# A nanobody against a bacterial DUF2703 domain-containing protein

The nanobody covers a mostly helical surface of its target, a bacterial DUF2703 domain-containing protein, where hydrophobic side chains are bordered by positive charges.

Target sequence: MADSKKIIIEFLHTDLSRCIRCQMSEVSLEASLKHLDQAIQELGLNVTVKKIPIVTKEAAKKRGFTTSPTIKINGRDIEEIIHGSPRHTKSYCGSCSAVCQEDTECRTFFYDGKTYGYIPRKMIVEAIKKLYPQTKKSSD

Starting nanobody: QVQLVETGGGLVQPGGSLRLSCTASGFTFSDEAMTWYRQAPGKQRELVAVIEDDGIVTNYTDSVRGRFTISRDNTKNMVYLQMNSLKPEDTAVYYCNVFDGNSWGQGTQVTVSS

Co-folded model of the target and the binder:
């Protein structure tokens, strides 16, 4: 039986102890789920969060991980859900430069006319609402 | 021109408290995540706390979690750092900034010493 009520969120990241962009993205993910908690419970949605540290070149290659951090929802990149394609734009991040290896770069995210060095809470909320429109509660 | 003015530092004994304030101008404050950093002598500047534009999402470096609280007032363009249970290791110049910002204020000195 297909389980259309499963939400599988994969958060792929480098060393959280050194990467503020990854830390902020993790907090954004937690806050987005708290914001949607009532809708998730009322609709019987089953949320699984997998936080996946990518600490070797081999692990990065196995997962196709090229930029950090990355959120996938049901296997789809958050920028694919929001914008129709993954963008994987890059920038220098002074706080994360020590953990961004040659094979893994610091990712930026475009949302609501602004470029972020982390994954904003509102972007995660919108992505879930696009996949599960019944979670919409209010105007704008 | 982004301008950041930090105040509220001082000399306190271990276990004491201070509240830092930051007044921000030159950008749309309510659209930006704000951060507190600190720099001790001879060390690199390190992140202390982050708060999202609407104040809902916060994060802290491990060494201050549970002792420090970041907050903001978008009507006054201010960000705050409430520092409780201060330790000598918290001695540093504290700076606020936009997230990933390149413009810095003068900072405010916090000294925790008996």
């Amino acid at each position: 039986m297909a389980d259309s009520k499963k939400i599988i969120i994969e958060f792929l990241h480098t060393d959280l102890s050194r990467c503020i962009r990854c830390q902020m993205s993790e907090v954004s993910l937690e806050a987005s789920l708290k914001h949607l908690d009532q809708a998730i419970q009322e609709l019987g949605l089953n949320v699984t969060v997998k936080k996946i540290p990518i600490v070797t070149k081999e692990a990065a290659k196995k997962r196709g991980f090229t930029t950090s951090p990355t959120i996938k929802i049901n296997g789809r990149d958050i920028e694919e859900i929001i914008h129709g394609s993954p963008r994987h734009t890059k920038s220098y991040c002074g706080s994360c430069s020590a953990v961004c290896q040659e094979d893994t770069e610091c990712r930026t995210f475009f949302y609501d006319g602004k470029t972020y060095g982390y994954i904003p809470r509102k972007m995660i909320v919108e992505a879930i609402k696009k996949l599960y429109p019944q979670t919409k509660k209010s105007s704008d | 021109q982004v301008q950041l003015v930090e105040t509220g530092g001082g000399l306190v004994q271990p276990g004491g408290s201070l509240r830092l304030s930051c007044t921000a101008s030159g950008f749309t404050f309510s659209d930006e995540a704000m951060t507190w950093y600190r720099q001790a002598p001879g060390k690199q500047r390190e992140l202390v706390a982050v708060i999202e534009d609407d104040g809902i999402v916060t994060n802290y470096t491990d060494s201050v979690r549970g002792r420090f609280t970041i907050s903001r007032d978008n009507t006054k363009n201010m960000v705050y750092l409430q520092m409780n249970s201060l330790k000598p290791e918290d001695t540093a110049v504290y700076y606020c900034n936009v997230f990933d910002g390149n413009s810095w204020g003068q900072g405010t000195q916090v000294t925790v010493s008996s």

Target Ile20, Met24, Val27, Ala31 and Tyr118 offer nonpolar surface, Gln23 and Tyr116 can form hydrogen bonds, and Arg21, Lys114, Arg121 and Lys122 supply the charge. Numbering runs sequentially along each chain and follows no antibody scheme.

All structures are computed, and each change in binding reflects how a prediction rates the variant's interface, with nothing measured. Every step makes replacements in the parent, the best binder so far.

## Step 1: Positions 52 and 99

With aspartate in place of Glu52 and arginine in place of Phe99, the design ranks worse. In the parent, CDR2's Glu52 forms a salt bridge with target Arg121, while CDR3's Phe99 rests against target Ile20, Arg21 and Tyr118. The variant has no reliable pose, so shortened reach and charge repulsion are only possible explanations.

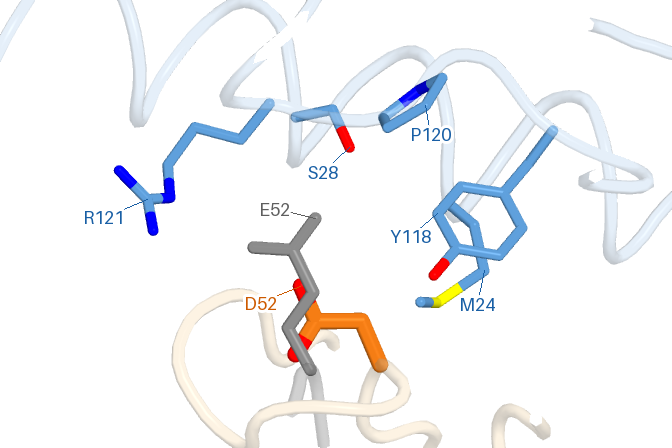
Aspartate (new, orange) in place of Glu52 (old, gray), with target Met24, Tyr118 and Arg121 (blue). These views use one predicted model apiece and draw its polar contacts as dashes; only those that persist from model to model count as bonds in the text.

## Step 2: Positions 54 and 57

Glutamate in place of Asp54 and alanine in place of Val57, both in CDR2, give tighter predicted binding. The longer acid keeps its salt bridge to target Arg121 and adds one to Lys122. Alanine retains only target Val27 from valine's broad contact. The extra charge pair may outweigh that loss, though neither replacement is isolated. Both carry forward.

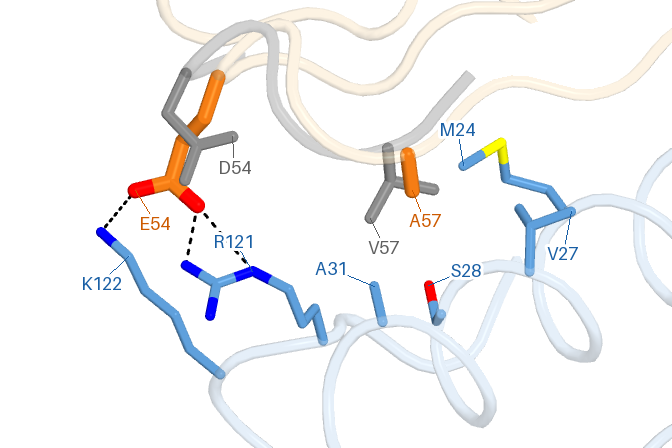
Glutamate in place of Asp54 and alanine in place of Val57, with target Val27, Arg121 and Lys122.

## Step 3: Position 33

Valine in place of Ala33 ranks far worse. This CDR1 alanine sits against target Tyr118, perhaps leaving no room for a branched side chain, but the variant cannot be placed confidently.

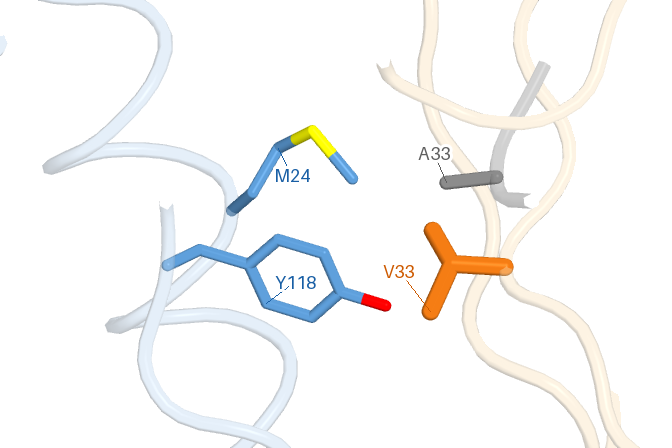
Valine in place of Ala33, with target Met24 and Tyr118.

## Step 4: Positions 52 and 57

Methionine in place of Glu52 and arginine in place of Ala57 leave the ranking about unchanged. The binder adopts a different pose, with residue 52 moving from target Met24 to Val27. Its Arg57 pairs with target Glu30 but also nears Lys51, so attraction and repulsion may cancel. The parent stays.

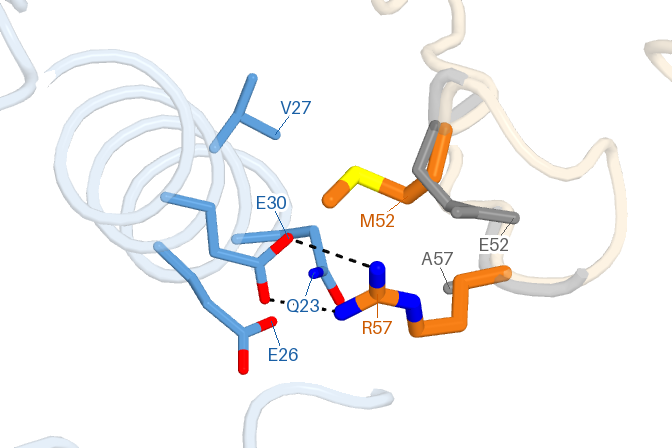
Methionine in place of Glu52 and arginine in place of Ala57, with target Val27 and Glu30 and the parent overlaid on the new pose.

## Step 5: Position 99

Threonine in place of Phe99 is expected to make a far weaker binder. The parent's ring spans target Ile20, Arg21, Met24 and Tyr118. Small, polar threonine probably cannot cover that patch, although no dependable pose emerges.

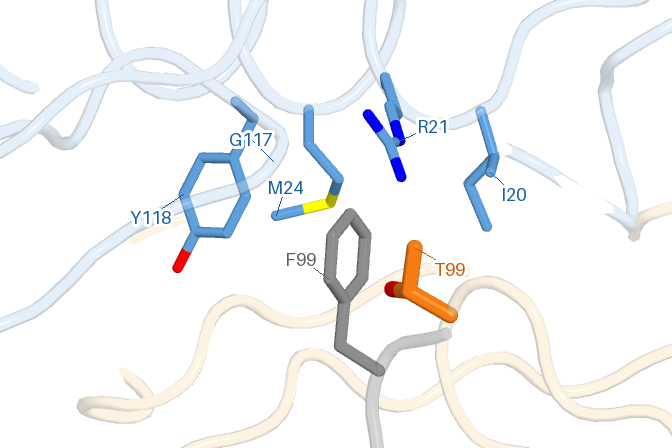
Threonine in place of Phe99, with target Ile20, Arg21, Met24 and Tyr118.

## Step 6: Positions 54 and 100

With aspartate in place of Glu54 and phenylalanine in place of Asp100, the design ranks far worse. Its pose is uncertain. The binder gives up both the longer acid that reaches target Lys122 and the CDR3 acid that pairs with target Arg21, and either loss could matter.

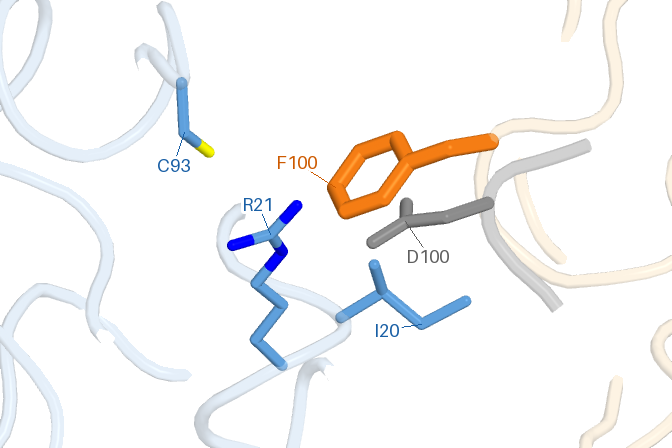
Phenylalanine in place of Asp100, overlaid on the parent's pose, with target Ile20, Arg21 and Cys93.

## Step 7: Positions 59 and 99

Threonine in place of Asn59 and tyrosine in place of Phe99 weaken predicted binding sharply. In the parent, CDR2's Asn59 touches target Val27. A hydroxyl may suit the nonpolar surroundings of binder position 99 poorly, but with two replacements and no trustworthy pose, the cause stays open.

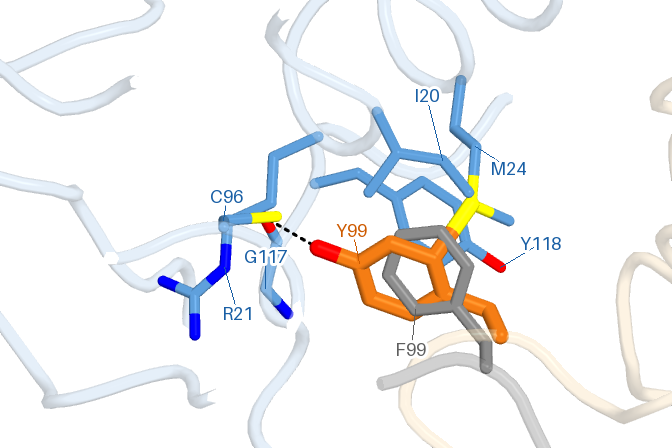
Tyrosine in place of Phe99, with target Ile20, Met24 and Tyr118.

## Step 8: Positions 57 and 59

A design with phenylalanine in place of Ala57 and leucine in place of Asn59 ranks about level with the parent. The ring reaches target Glu30, Ala31 and Lys34, and leucine meets target Gln23 and Val27. The pose shifts, separating binder Ala33 from target Tyr118 and breaking binder Glu54's bridge to target Lys122. Gains and losses seem to balance, and neither replacement is kept.

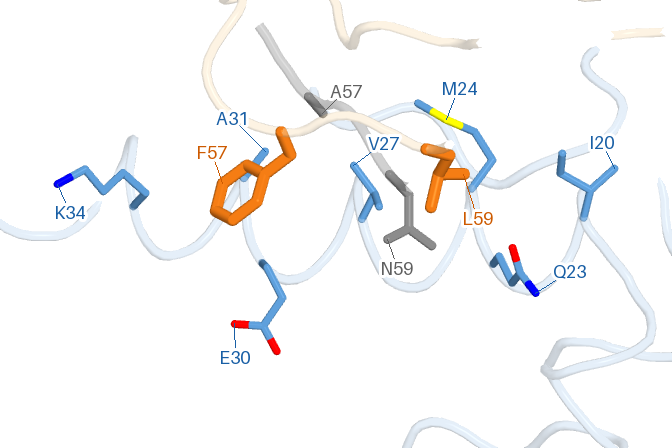
Phenylalanine in place of Ala57 and leucine in place of Asn59, with target Gln23, Val27, Glu30 and Lys34.

## Step 9: Positions 56 and 58

With glutamine in place of Ile56 and leucine in place of Thr58, the nanobody is predicted to bind more weakly. Within CDR2, leucine settles against target Val27, but glutamine only grazes target Arg121, where isoleucine packs. As the pose shifts, binder Glu52 takes over that arginine's salt bridge from Glu54 and leaves target Met24. The lost packing may outweigh the gain.

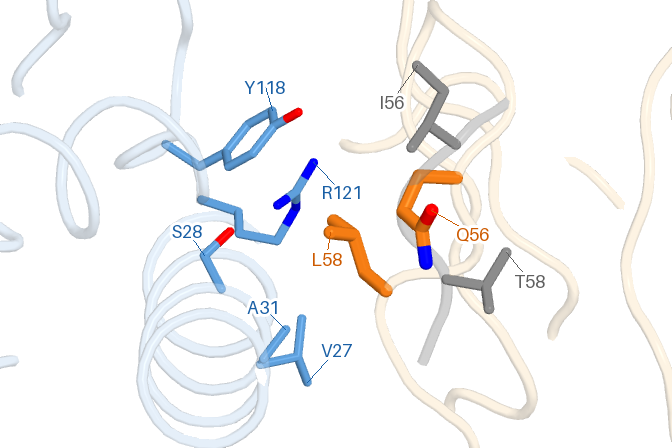
Glutamine in place of Ile56 and leucine in place of Thr58, with target Val27 and Arg121 and the parent overlaid on the new pose.

## Step 10: Positions 59 and 100

Tyrosine in place of Asn59 and glutamate in place of Asp100 make the design rank far better. Tyrosine keeps target Val27 and adds packing and a hydrogen bond with Gln23. Glutamate preserves the salt bridge to target Arg21, and its longer chain also lies against that arginine. Both plausibly help, and both enter the parent.

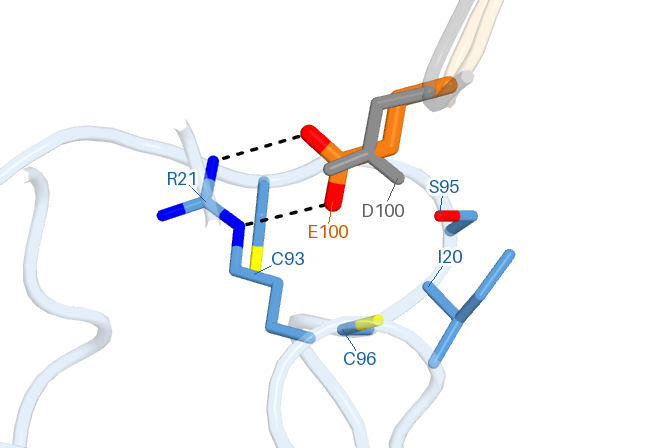
Glutamate in place of Asp100, with target Ile20, Arg21 and Cys93.

## Step 11: Positions 59 and 99

Threonine in place of Tyr59 and isoleucine in place of Phe99 are expected to give a much weaker binder. Threonine scarcely reaches target Gln23 and Val27, while isoleucine holds target Ile20 but loses Arg21 and Tyr118. Neither branched side chain appears to match a ring's coverage.

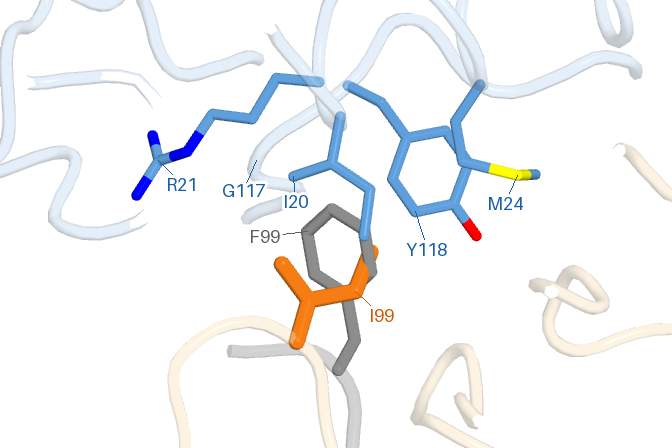
Isoleucine in place of Phe99, with target Ile20, Arg21 and Tyr118.

## Step 12: Position 100

Tyrosine in place of Glu100 ranks worse. The ring lies against target Ile20 and Arg21 and hydrogen-bonds to the latter, but the salt bridge disappears. This lone replacement suggests that charge matters more here than added bulk.

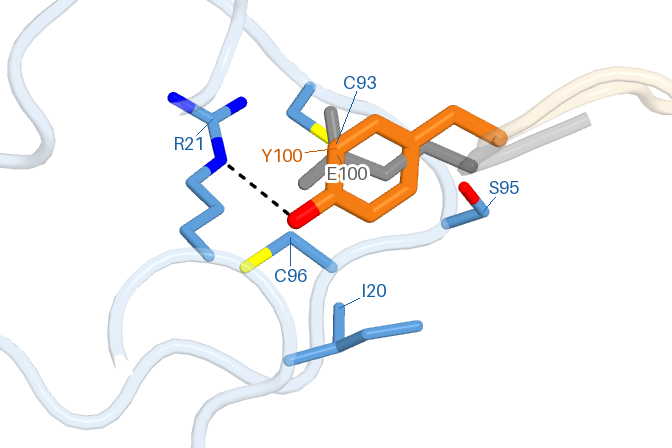
Tyrosine in place of Glu100, with target Ile20 and Arg21.

## Step 13: Positions 53 and 58

With leucine in place of Asp53 and glycine in place of Thr58, predicted binding is far weaker. Leucine cannot make aspartate's salt bridge to target Lys114 or its hydrogen bond to Tyr116. Binder residue 58 hardly meets the target either way, but glycine may loosen CDR2, where Glu52, Ile56 and Ala57 all lose packing.

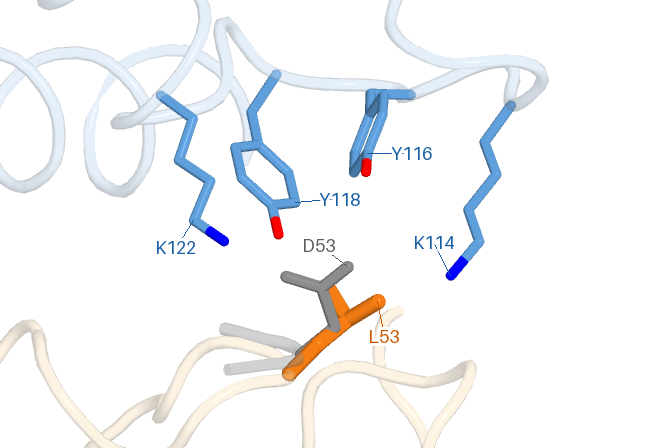
Leucine in place of Asp53, with target Lys114, Tyr116 and Tyr118.

## Step 14: Position 50

Methionine in place of Val50 is expected to make a stronger binder. This longer, flexible CDR2 side chain keeps target Ile20 and Met24 and extends to Gln23. Binder Phe99 gains contact with target Met24, and target Ile20 exchanges binder Leu47 for Glu100. Fuller packing along the helix is the likely benefit, and Met50 carries forward.

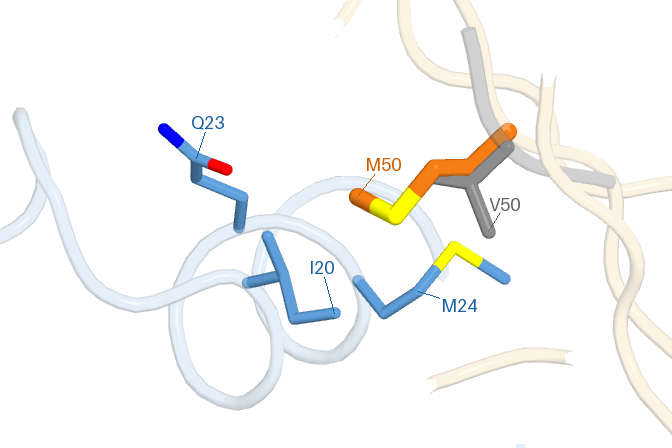
Methionine in place of Val50, with target Ile20, Gln23 and Met24.

## Step 15: Positions 33 and 56

Given isoleucine in place of Ala33 and glutamate in place of Ile56, the design ranks far worse. The immediate contacts do not explain this: isoleucine adds target Met24, and glutamate pairs with target Arg121. However, binder Glu52 loses its packing against target Met24 and Tyr118, which may reflect crowding by the new isoleucine, consistent with step 3.

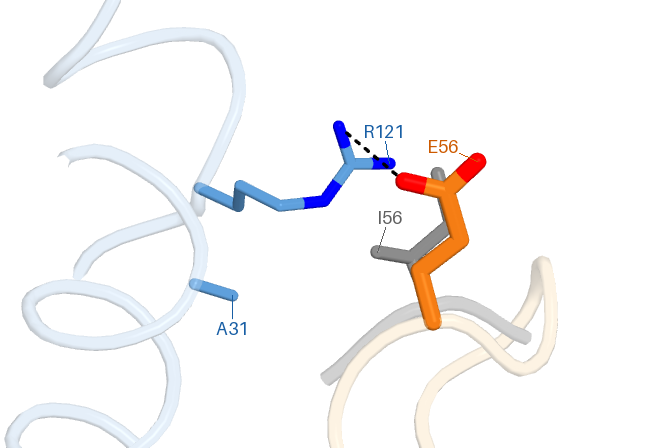
Glutamate in place of Ile56, with target Ala31 and Arg121.

## Step 16: Positions 59 and 100

With asparagine in place of Tyr59 and tyrosine in place of Glu100, the variant is predicted to bind more weakly. Asparagine loses target Gln23, and tyrosine forfeits the salt bridge to target Arg21. A new hydrogen bond to the backbone of target Gly117 apparently fails to compensate.

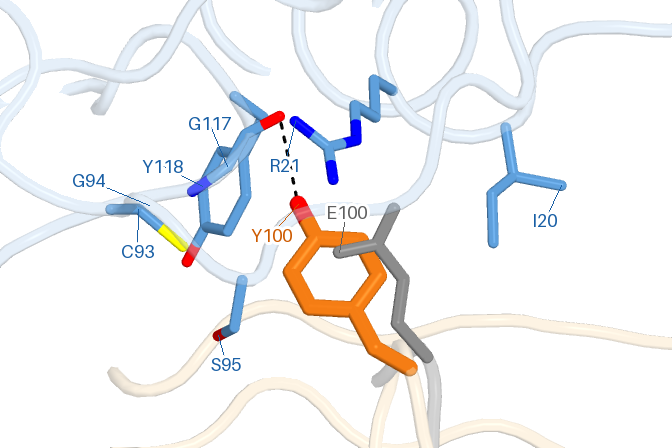
Tyrosine in place of Glu100, with target Arg21, Gly117 and Tyr118.

## Step 17: Positions 56 and 59

Tryptophan in place of Ile56, together with glutamine in place of Tyr59, ranks worse. Tryptophan contacts target Ala31, Lys34 and His35 instead of Arg121, while glutamine keeps target Val27 but loses Gln23. Binder Ala33 also leaves target Tyr118. Any of these losses could contribute.

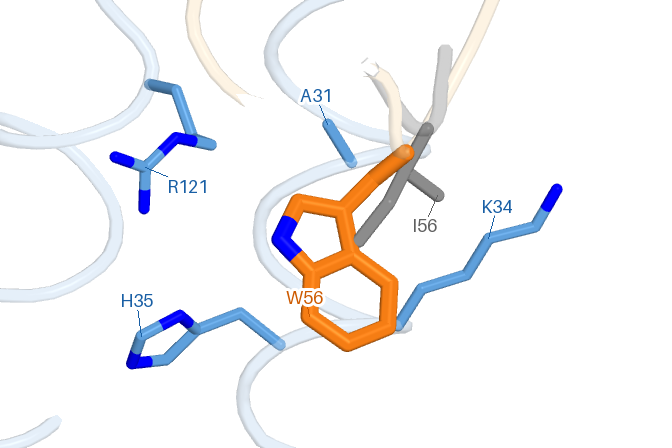
Tryptophan in place of Ile56, with target Ala31, Lys34, His35 and Arg121 and the parent overlaid on the new pose.

## What this target wants

The best design comes from step 14, carries Met50, Glu54, Ala57, Tyr59 and Glu100, and ranks far better than the start, with a confidently predicted interface.

Final nanobody: QVQLVETGGGLVQPGGSLRLSCTASGFTFSDEAMTWYRQAPGKQRELVAMIEDEGIATYYTDSVRGRFTISRDNTKNMVYLQMNSLKPEDTAVYYCNVFEGNSWGQGTQVTVSS

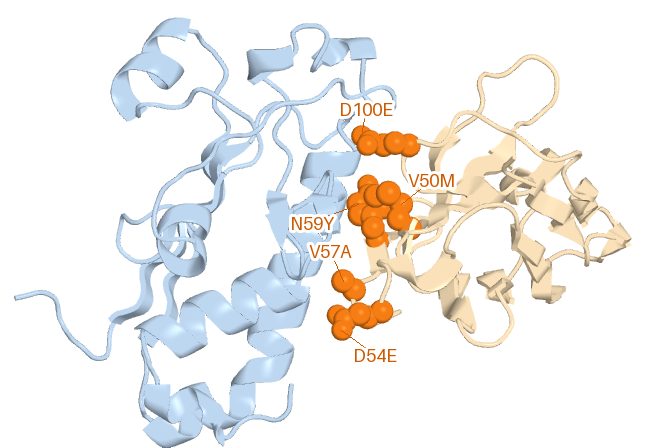
The final complex, with the target pale blue, the binder pale orange and side chains that differ from the start as orange spheres.

The predictions favor a hydrophobic center, with binder Phe99 and Met50 covering target Ile20 and Met24, and binder Tyr59 offering a ring and a hydrogen bond to target Gln23. They favor small Ala33 on the binder against target Tyr118, and nonpolar Ile56 along target Arg121. Binder position 57 appears more tolerant, though the designs with large residues there change pose.

Around that center, they favor binder acids facing the target's positive charges: Asp53 toward Lys114, Glu54 toward Arg121 and Lys122, and Glu100 toward Arg21.

Single replacements argue most directly against enlarging binder Ala33, making Phe99 small and polar, or trading Glu100's charge for a ring. Paired replacements also caution, less decisively, against other substitutes for Phe99 and against giving up Asp53, Ile56 or Tyr59.